# Tuning a minibinder against a Terriglobia cytochrome c domain protein

The target is a Planctomycete-type cytochrome c domain-containing protein from a Terriglobia bacterium.

Target sequence: MRLALFLFAAPLFAKVNFVRDVKPILETYCVRCHGDERAMKHFRVDRKEWAMRRITPGNPDDSTLYLSAKTGFMPPGPEKIPPERLETLRRWIAEGARWPKNLQLRPAPR

Starting minibinder, 77 residues: GVTESDLSPMGDLSVEEALDLLRRHKRVNERNTRRLIAELRAEGDDEDADRVEATLARDLEEFEAMFAILERRRAAQ

Here is the predicted structure of the unmutated complex.
């Protein structure tokens, strides 16, 4: 039996789950400056309709939410989104960027 | 050049790289926002569409201001 396990870098997750996987990322890194209480650059990420202005479902490379995080442009300062969380965002967008109806994000506690 | 707090996250980018990133942000924001507006109008939600149009207008003014800052930096090189 070959060690096909080398191909399991992103193993058993068939689909990214928004509430489990994406919500914590956005609440930790984005909503503090792009939420209801603060909407820097007139960009909100705390509600689906506003976030979709920076997300092209199915196309991470055309989604400036992801591109800004990937390049390190956002968030500002030294705390950047870790590579595994960036990959989660990429996969979520590639899978269609599903976002539960009427779910609003809140800033993560510090 | 001018150091402006709204552009400080771009401090490690060359002026040309910052301009390219800003152009992509403007393009994506404008396209996706106009798509949202069109969807709202097709559903008869004209009041919401008008609010989103006003938001887009403010975004475009802000992009123009940031472009002006970066163009001045480029001219100073």
């Amino acid at each position: 039996m070959r060690l096909a396990l080398f191909l399991f870098a992103a193993p058993l997750f068939a689909k990214v789950n928004f509430v489990r996987d994406v919500k914590p990322i956005l609440e930790t890194y984005c909503v503090r400056c792009h939420g209801d209480e603060r909407a820097m650059k007139h960009f909100r990420v705390d509600r689906k309709e506003w976030a979709m202005r920076r997300i092209t479902p199915g196309n991470p490379d055309d989604s400036t939410l992801y591109l800004s995080a990937k390049t390190g442009f956002m968030p500002p300062g030294p705390e950047k989104i870790p590579p595994e969380r960036l990959e989660t965002l990429r996969r979520w967008i590639a899978e269609g960027a599903r976002w539960p109806k009427n779910l609003q994000l809140r800033p993560a506690p510090r | 050049g001018v150091t402006e707090s709204d552009l400080s996250p771009m401090g490690d980018l060359s002026v040309e790289e910052a301009l390219d990133l800003l152009r992509r942000h403007k393009r994506v924001n404008e396209r996706n926002t106009r798509r949202l507006i069109a969807e709202l109008r097709a559903e008869g939600d004209d009041e919401d569409a008008d609010r989103v149009e006003a938001t887009l207008a403010r975004d475009l003014e802000e992009f123009e201001a940031m472009f002006a800052i970066l163009e001045r930096r480029r001219a100073a090189q």

The site centers on the target's stretch from Trp50 to Thr56, together with its Asp62 and Thr64. The binder's second helix lies across this surface, forming hydrogen bonds and salt bridges. Helix 1 reaches the target's Lys41 and Phe73, while helix 3 meets the target's His42, Trp50 and Arg53.

All structures and binding changes here are computed, not measured in a lab. Each step starts from the baseline, the best design so far, and substitutions are always in the binder.

## Step 1: Arg31 to Val

When Arg31 to Val is introduced, predicted binding declines. In helix 2, arginine hydrogen-bonds to target Thr56 and forms a salt bridge with target Asp62. Valine's side chain can do neither, though the variant's placement is too uncertain to interpret. Arg31 stays.

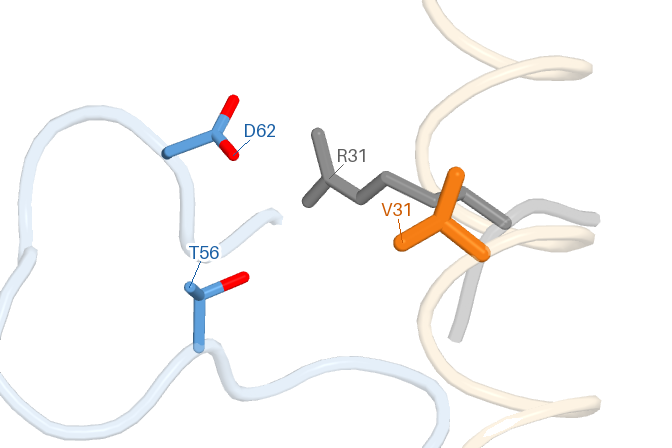
Arg31 to Val, with the old side chain gray, the new one orange, and target Thr56 and Asp62 blue. The close-ups each come from a single predicted structure, whose polar contacts are dashed; only those that persist from model to model count as bonds in the text.

## Step 2: Leu36 to Val

Think of Leu36 to Val as a large predicted upgrade. Leucine only grazes target Glu49, whereas valine nestles against both Glu49 and Met52. Next door in helix 2, Arg35 gains two hydrogen bonds to the target backbone, although binder Asn32 and Thr33 each lose a hydrogen bond. The shorter side chain may let the helix settle more snugly. Val36 joins the baseline.

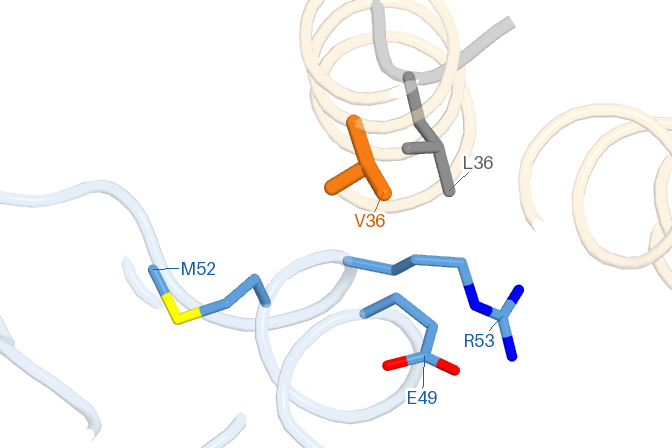
Leu36 to Val beside target Glu49, Met52 and Arg53.

## Step 3: Glu62 to Gly

There is reason to expect that Glu62 to Gly leaves binding about the same. This helix 3 glutamate rests against target His42, and glycine gives that up, suggesting the contact matters little. The baseline stands.

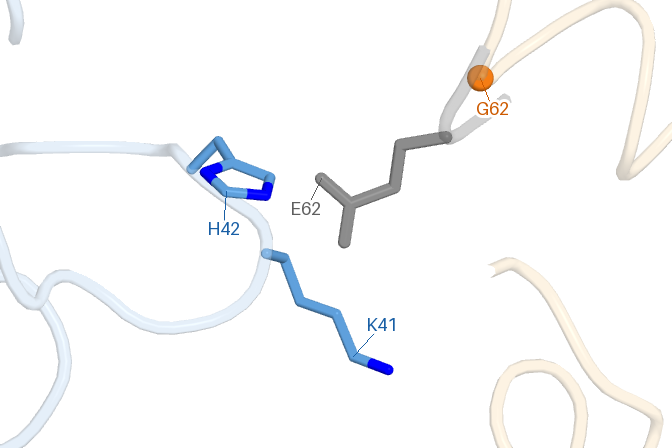
Glu62 to Gly near target Lys41 and His42.

## Step 4: Asn29 to Leu

If Asn29 becomes Leu, the binder is predicted to bind better. Helix 2 trades hydrogen bonds with target Arg53 and Arg54 for packing against Arg53, and binder Thr33 recovers its hydrogen bond to that residue. Arginine's long hydrocarbon stem plausibly suits a nonpolar neighbor. Leu29 is carried forward.

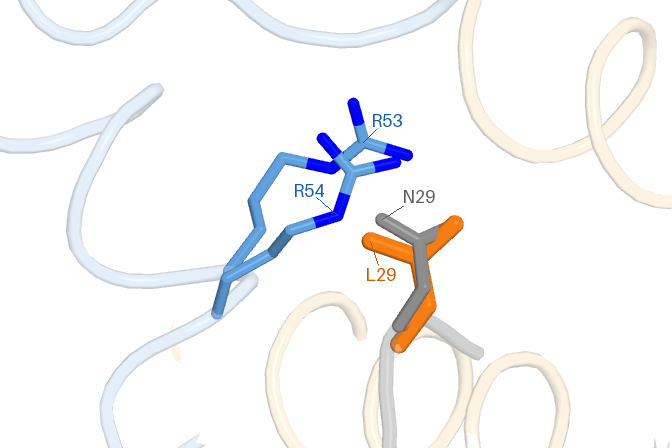
Asn29 to Leu with target Arg53 and Arg54.

## Step 5: Pro9 to Val and Glu62 to Asp

For the variant combining Pro9 to Val and Glu62 to Asp, predicted affinity holds steady. In helix 1, valine takes over proline's contact with target Phe73. The shorter aspartate loses glutamate's hydrogen bond to target His42 and scarcely reaches it. Neither substitution is kept.

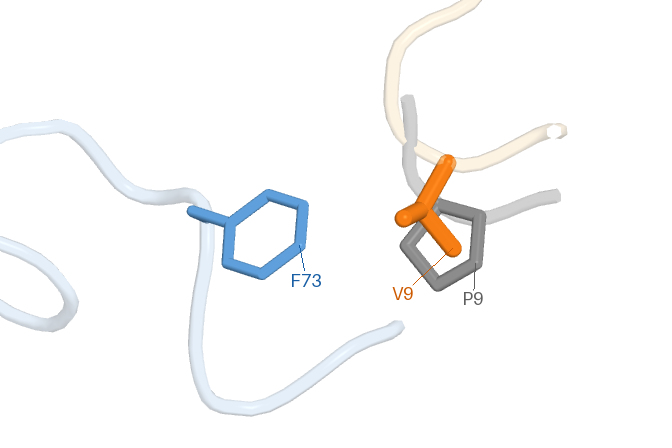
Pro9 to Val beside target Phe73.

## Step 6: Pro9 to Phe

When Pro9 to Phe enters the baseline, modelled binding hardly moves. The new ring also lies against target Phe73, while binder Val28 loses contact with target Thr64. Extra bulk seems to add nothing here, and Pro9 remains.

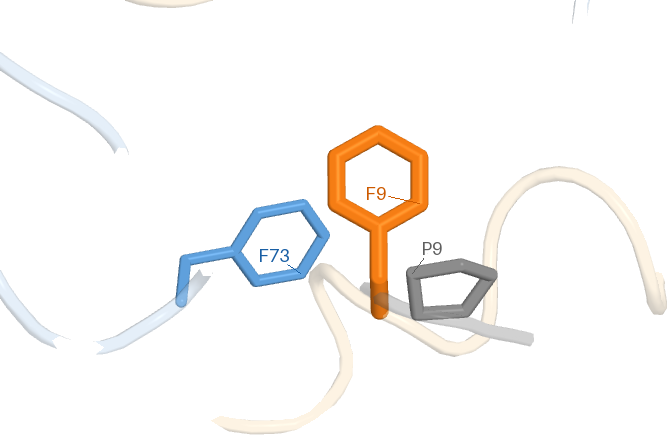
Pro9 to Phe beside target Phe73.

## Step 7: His25 to Asp

Think of His25 to Asp as neutral for predicted binding. This helix 2 histidine leans on target Thr64. Aspartate hydrogen-bonds to it instead and pairs with target Arg54, while binder Met10 and Leu21 pick up target Phe73. The contacts don't explain why nothing improves. His25 stays.

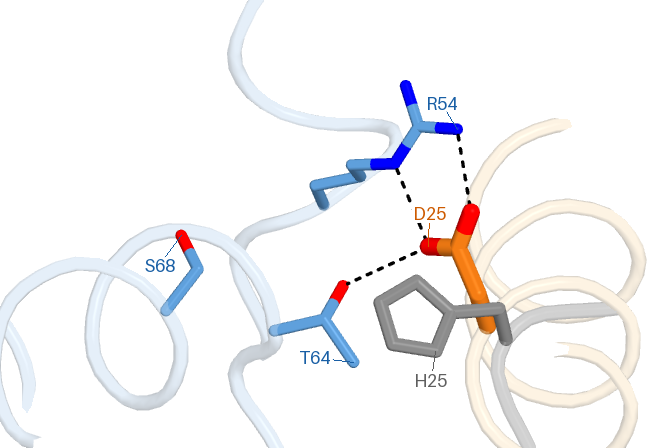
His25 to Asp among target Arg54, Thr64 and Ser68.

## Step 8: Asp6 to Ser

Asp6 to Ser can be expected to make binding neither stronger nor weaker. Helix 1 loses its salt bridge to target Lys41, and serine finds no lasting partner. Surface charge pairs often contribute little because water competes for them, which may apply here. The baseline is unchanged.

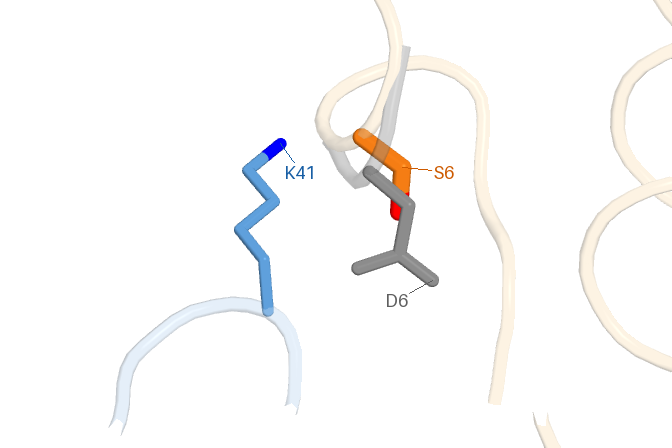
Asp6 to Ser near target Lys41.

## Step 9: Leu56 to Trp

If Leu56 becomes Trp, the binder is expected to bind about equally well. Both side chains only brush target Arg53 from helix 3, so the large ring finds little to cover. Elsewhere, one salt bridge forms and some helix 2 packing disappears. Leu56 stays.

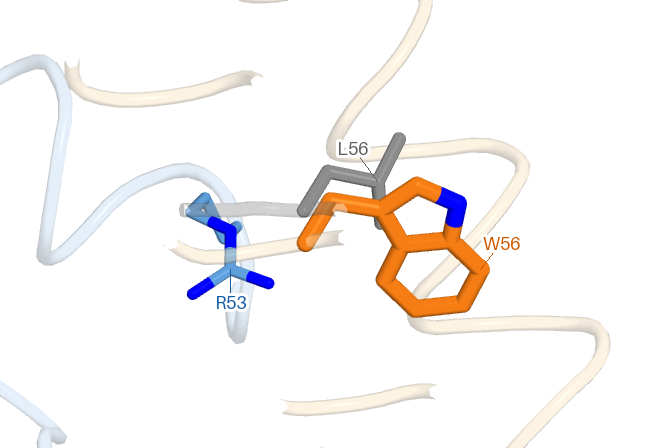
Leu56 to Trp near target Arg53.

## Step 10: Glu62 to Tyr

For the Glu62 to Tyr variant, computed affinity is essentially unchanged. Tyrosine keeps the packing against target His42 but drops the hydrogen bond. As with glycine and aspartate, the position looks tolerant, and the substitution is set aside.

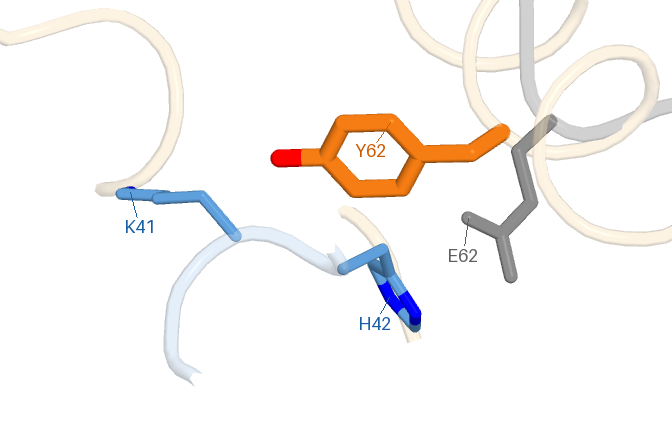
Glu62 to Tyr near target Lys41 and His42.

## Step 11: Val36 to Asn

When Val36 to Asn is introduced, predicted binding falls sharply. Asparagine still touches target Met52, but replaces packing against target Glu49 with a hydrogen bond to its backbone. Binder Arg35 also comes away from target Pro57. A polar amide is apparently a poor substitute for valine's compact nonpolar surface, and Val36 stays.

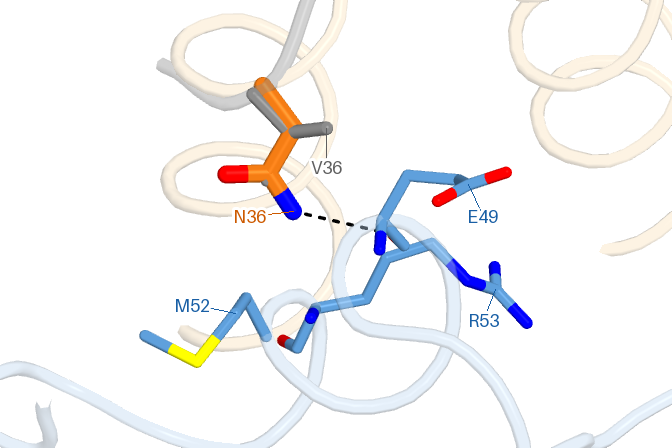
Val36 to Asn with target Glu49, Met52 and Arg53.

## Step 12: Thr33 to Ile

Think of Thr33 to Ile as a predicted downgrade. Both residues sit against target Arg53, but isoleucine lacks the hydroxyl that hydrogen-bonds to it. Binder Arg31 also loses its bond to target Thr56, so the cost may reflect both the missing hydroxyl and a disturbed fit along helix 2. Thr33 is retained.

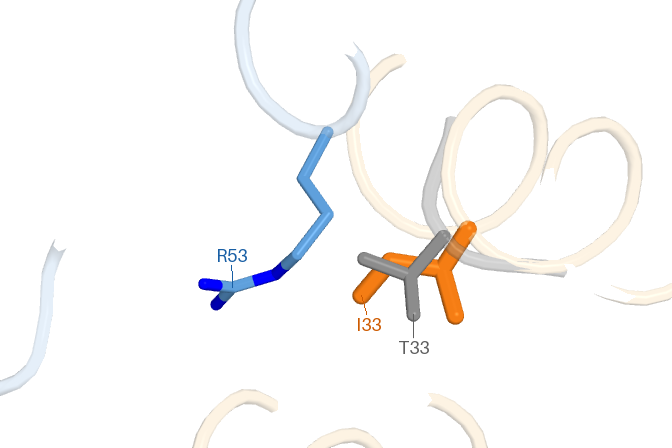
Thr33 to Ile beside target Arg53.

## Step 13: Arg31 to Met

There is reason to expect little change in binding from Arg31 to Met. Methionine gives up the salt bridge to target Asp62 and only skims target Thr56, against which binder Asn32 now packs. Arginine's polar contacts therefore look dispensable, and valine's earlier cost may come from its short, branched shape. The baseline keeps Arg31.

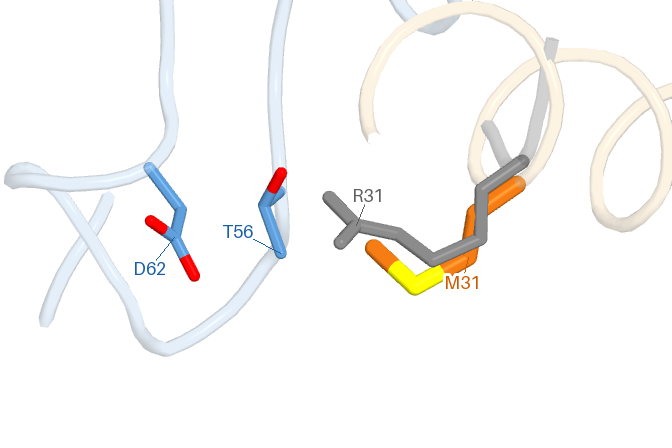
Arg31 to Met with target Thr56 and Asp62.

## Step 14: Arg24 to Gln and Leu40 to Ala

If Arg24 becomes Gln and Leu40 becomes Ala, the binder is predicted to bind about as well as before. Glutamine loses arginine's hydrogen bond to the backbone of target Asp61 and just reaches target Leu67. Farther along helix 2, alanine gives up leucine's contact with target Glu49. Neither lost contact seems essential, and neither substitution is kept.

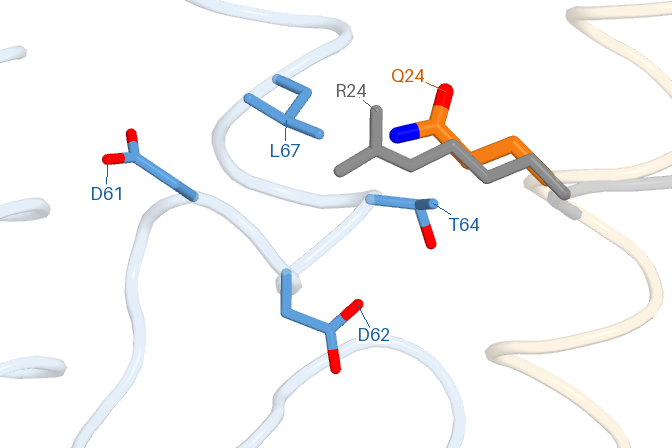
Arg24 to Gln near target Asp61, Asp62, Thr64 and Leu67.

## Step 15: Leu29 to Pro

For the Leu29 to Pro variant, predicted affinity drops steeply. Packing against target Arg53 dwindles, and binder Pro9, Arg24 and His25 lose contacts too. Proline cannot donate the backbone hydrogen bond a helix relies on, so it probably distorts helix 2. Leu29 stays.

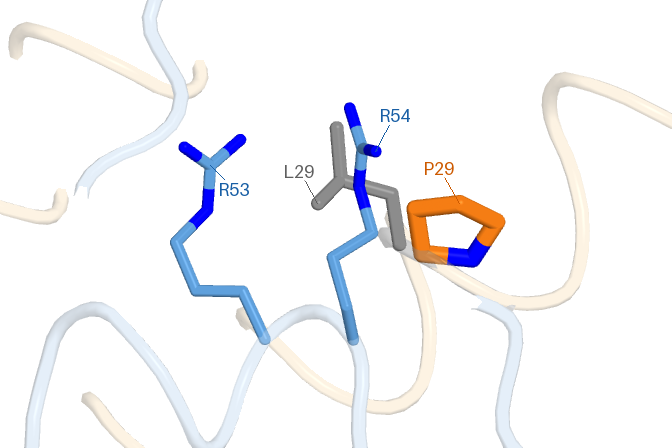
Leu29 to Pro with target Arg53 and Arg54.

## Step 16: Val36 to Glu

When Val36 to Glu is introduced, modelled binding becomes much weaker. Glutamate forms a salt bridge with target Arg53 in place of packing against target Glu49 and Met52. The binder shifts, gaining contacts with target Phe73 but losing hydrogen bonds from its own Thr33 and Arg35. The charge pair apparently cannot replace a close nonpolar fit. Val36 remains.

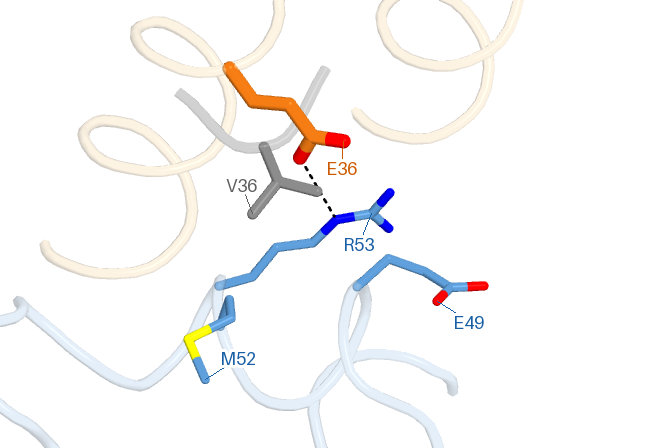
Val36 to Glu with target Glu49, Met52 and Arg53.

## Step 17: Leu56 to Phe

Think of Leu56 to Phe as neutral in the predictions. Leucine has only a glancing contact with target Arg53, and phenylalanine makes no consistent contact at all. The position appears peripheral, and the baseline stands.

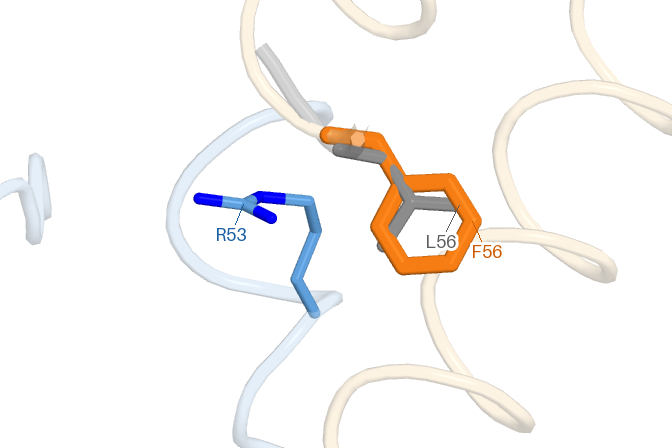
Leu56 to Phe near target Arg53.

## Step 18: Arg24 to Leu and Thr55 to Ala

There is reason to expect that Arg24 to Leu with Thr55 to Ala strengthens binding. Leucine trades the backbone hydrogen bond to target Asp61 for light contact with target Thr64 and Leu67. In helix 3, alanine sits against target Trp50 as threonine does, while binder Asp6 loses its salt bridge. These contacts don't explain the gain, and neither substitution can be credited alone. Both join the baseline.

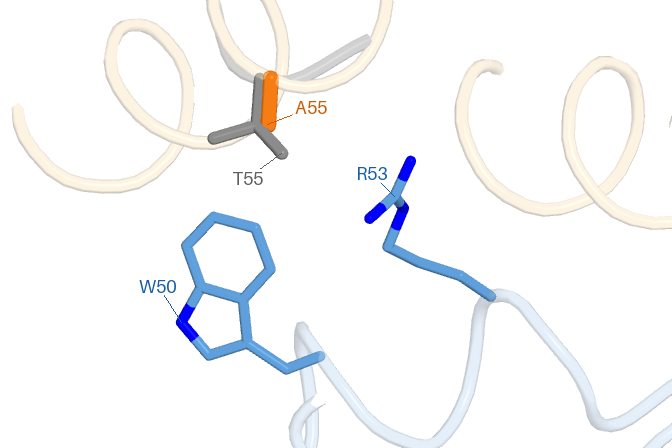
Thr55 to Ala beside target Trp50 and Arg53.

## Step 19: Leu29 to Ile

If Leu29 becomes Ile, the binder is predicted to bind about equally well. Leucine now lies against both target Arg53 and Arg54, and isoleucine does likewise, suggesting that either hydrocarbon shape serves. Leu29 is kept.

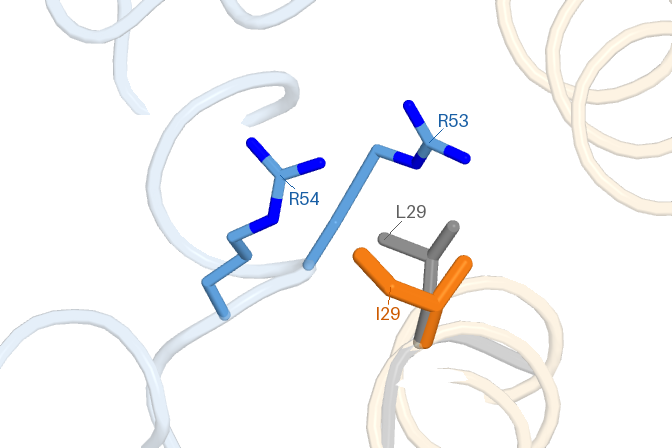
Leu29 to Ile with target Arg53 and Arg54.

## The resulting design

The best design carries Arg24 to Leu, Asn29 to Leu, Leu36 to Val and Thr55 to Ala. It is predicted to bind far better than the starting design, with a confidently modelled interface.

Final sequence: GVTESDLSPMGDLSVEEALDLLRLHKRVLERNTRRVIAELRAEGDDEDADRVEAALARDLEEFEAMFAILERRRAAQ

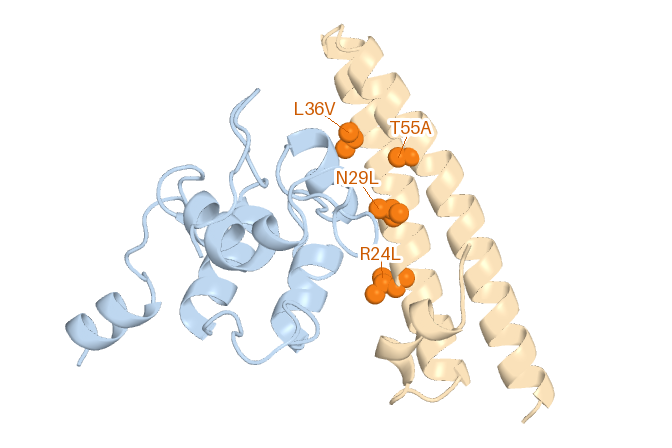
The final complex, with the target pale blue, the binder pale orange, and side chains that differ from the start as orange spheres.

## What this target wants

The predictions favor an interface carried by helix 2. Position 36 does best with compact, nonpolar valine against target Glu49 and Met52. Position 29 suits leucine or isoleucine against target Arg53 and Arg54, and position 33 prefers threonine to isoleucine beside that same Arg53. Leu24 and Ala55 are favored as a pair.

Binder Asn32 and Arg35 hydrogen-bond to the target backbone, and binder Asp59 pairs with target Arg53, though no substitution tests their importance. Binder positions 6, 9, 25, 56 and 62 tolerate the changes tried without benefiting, and position 31 accepts a long, flexible arginine or methionine.

The predictions argue against valine at 31, proline at 29, and leucine, asparagine or glutamate at 36, where a new hydrogen bond or salt bridge does not make up for replacing valine.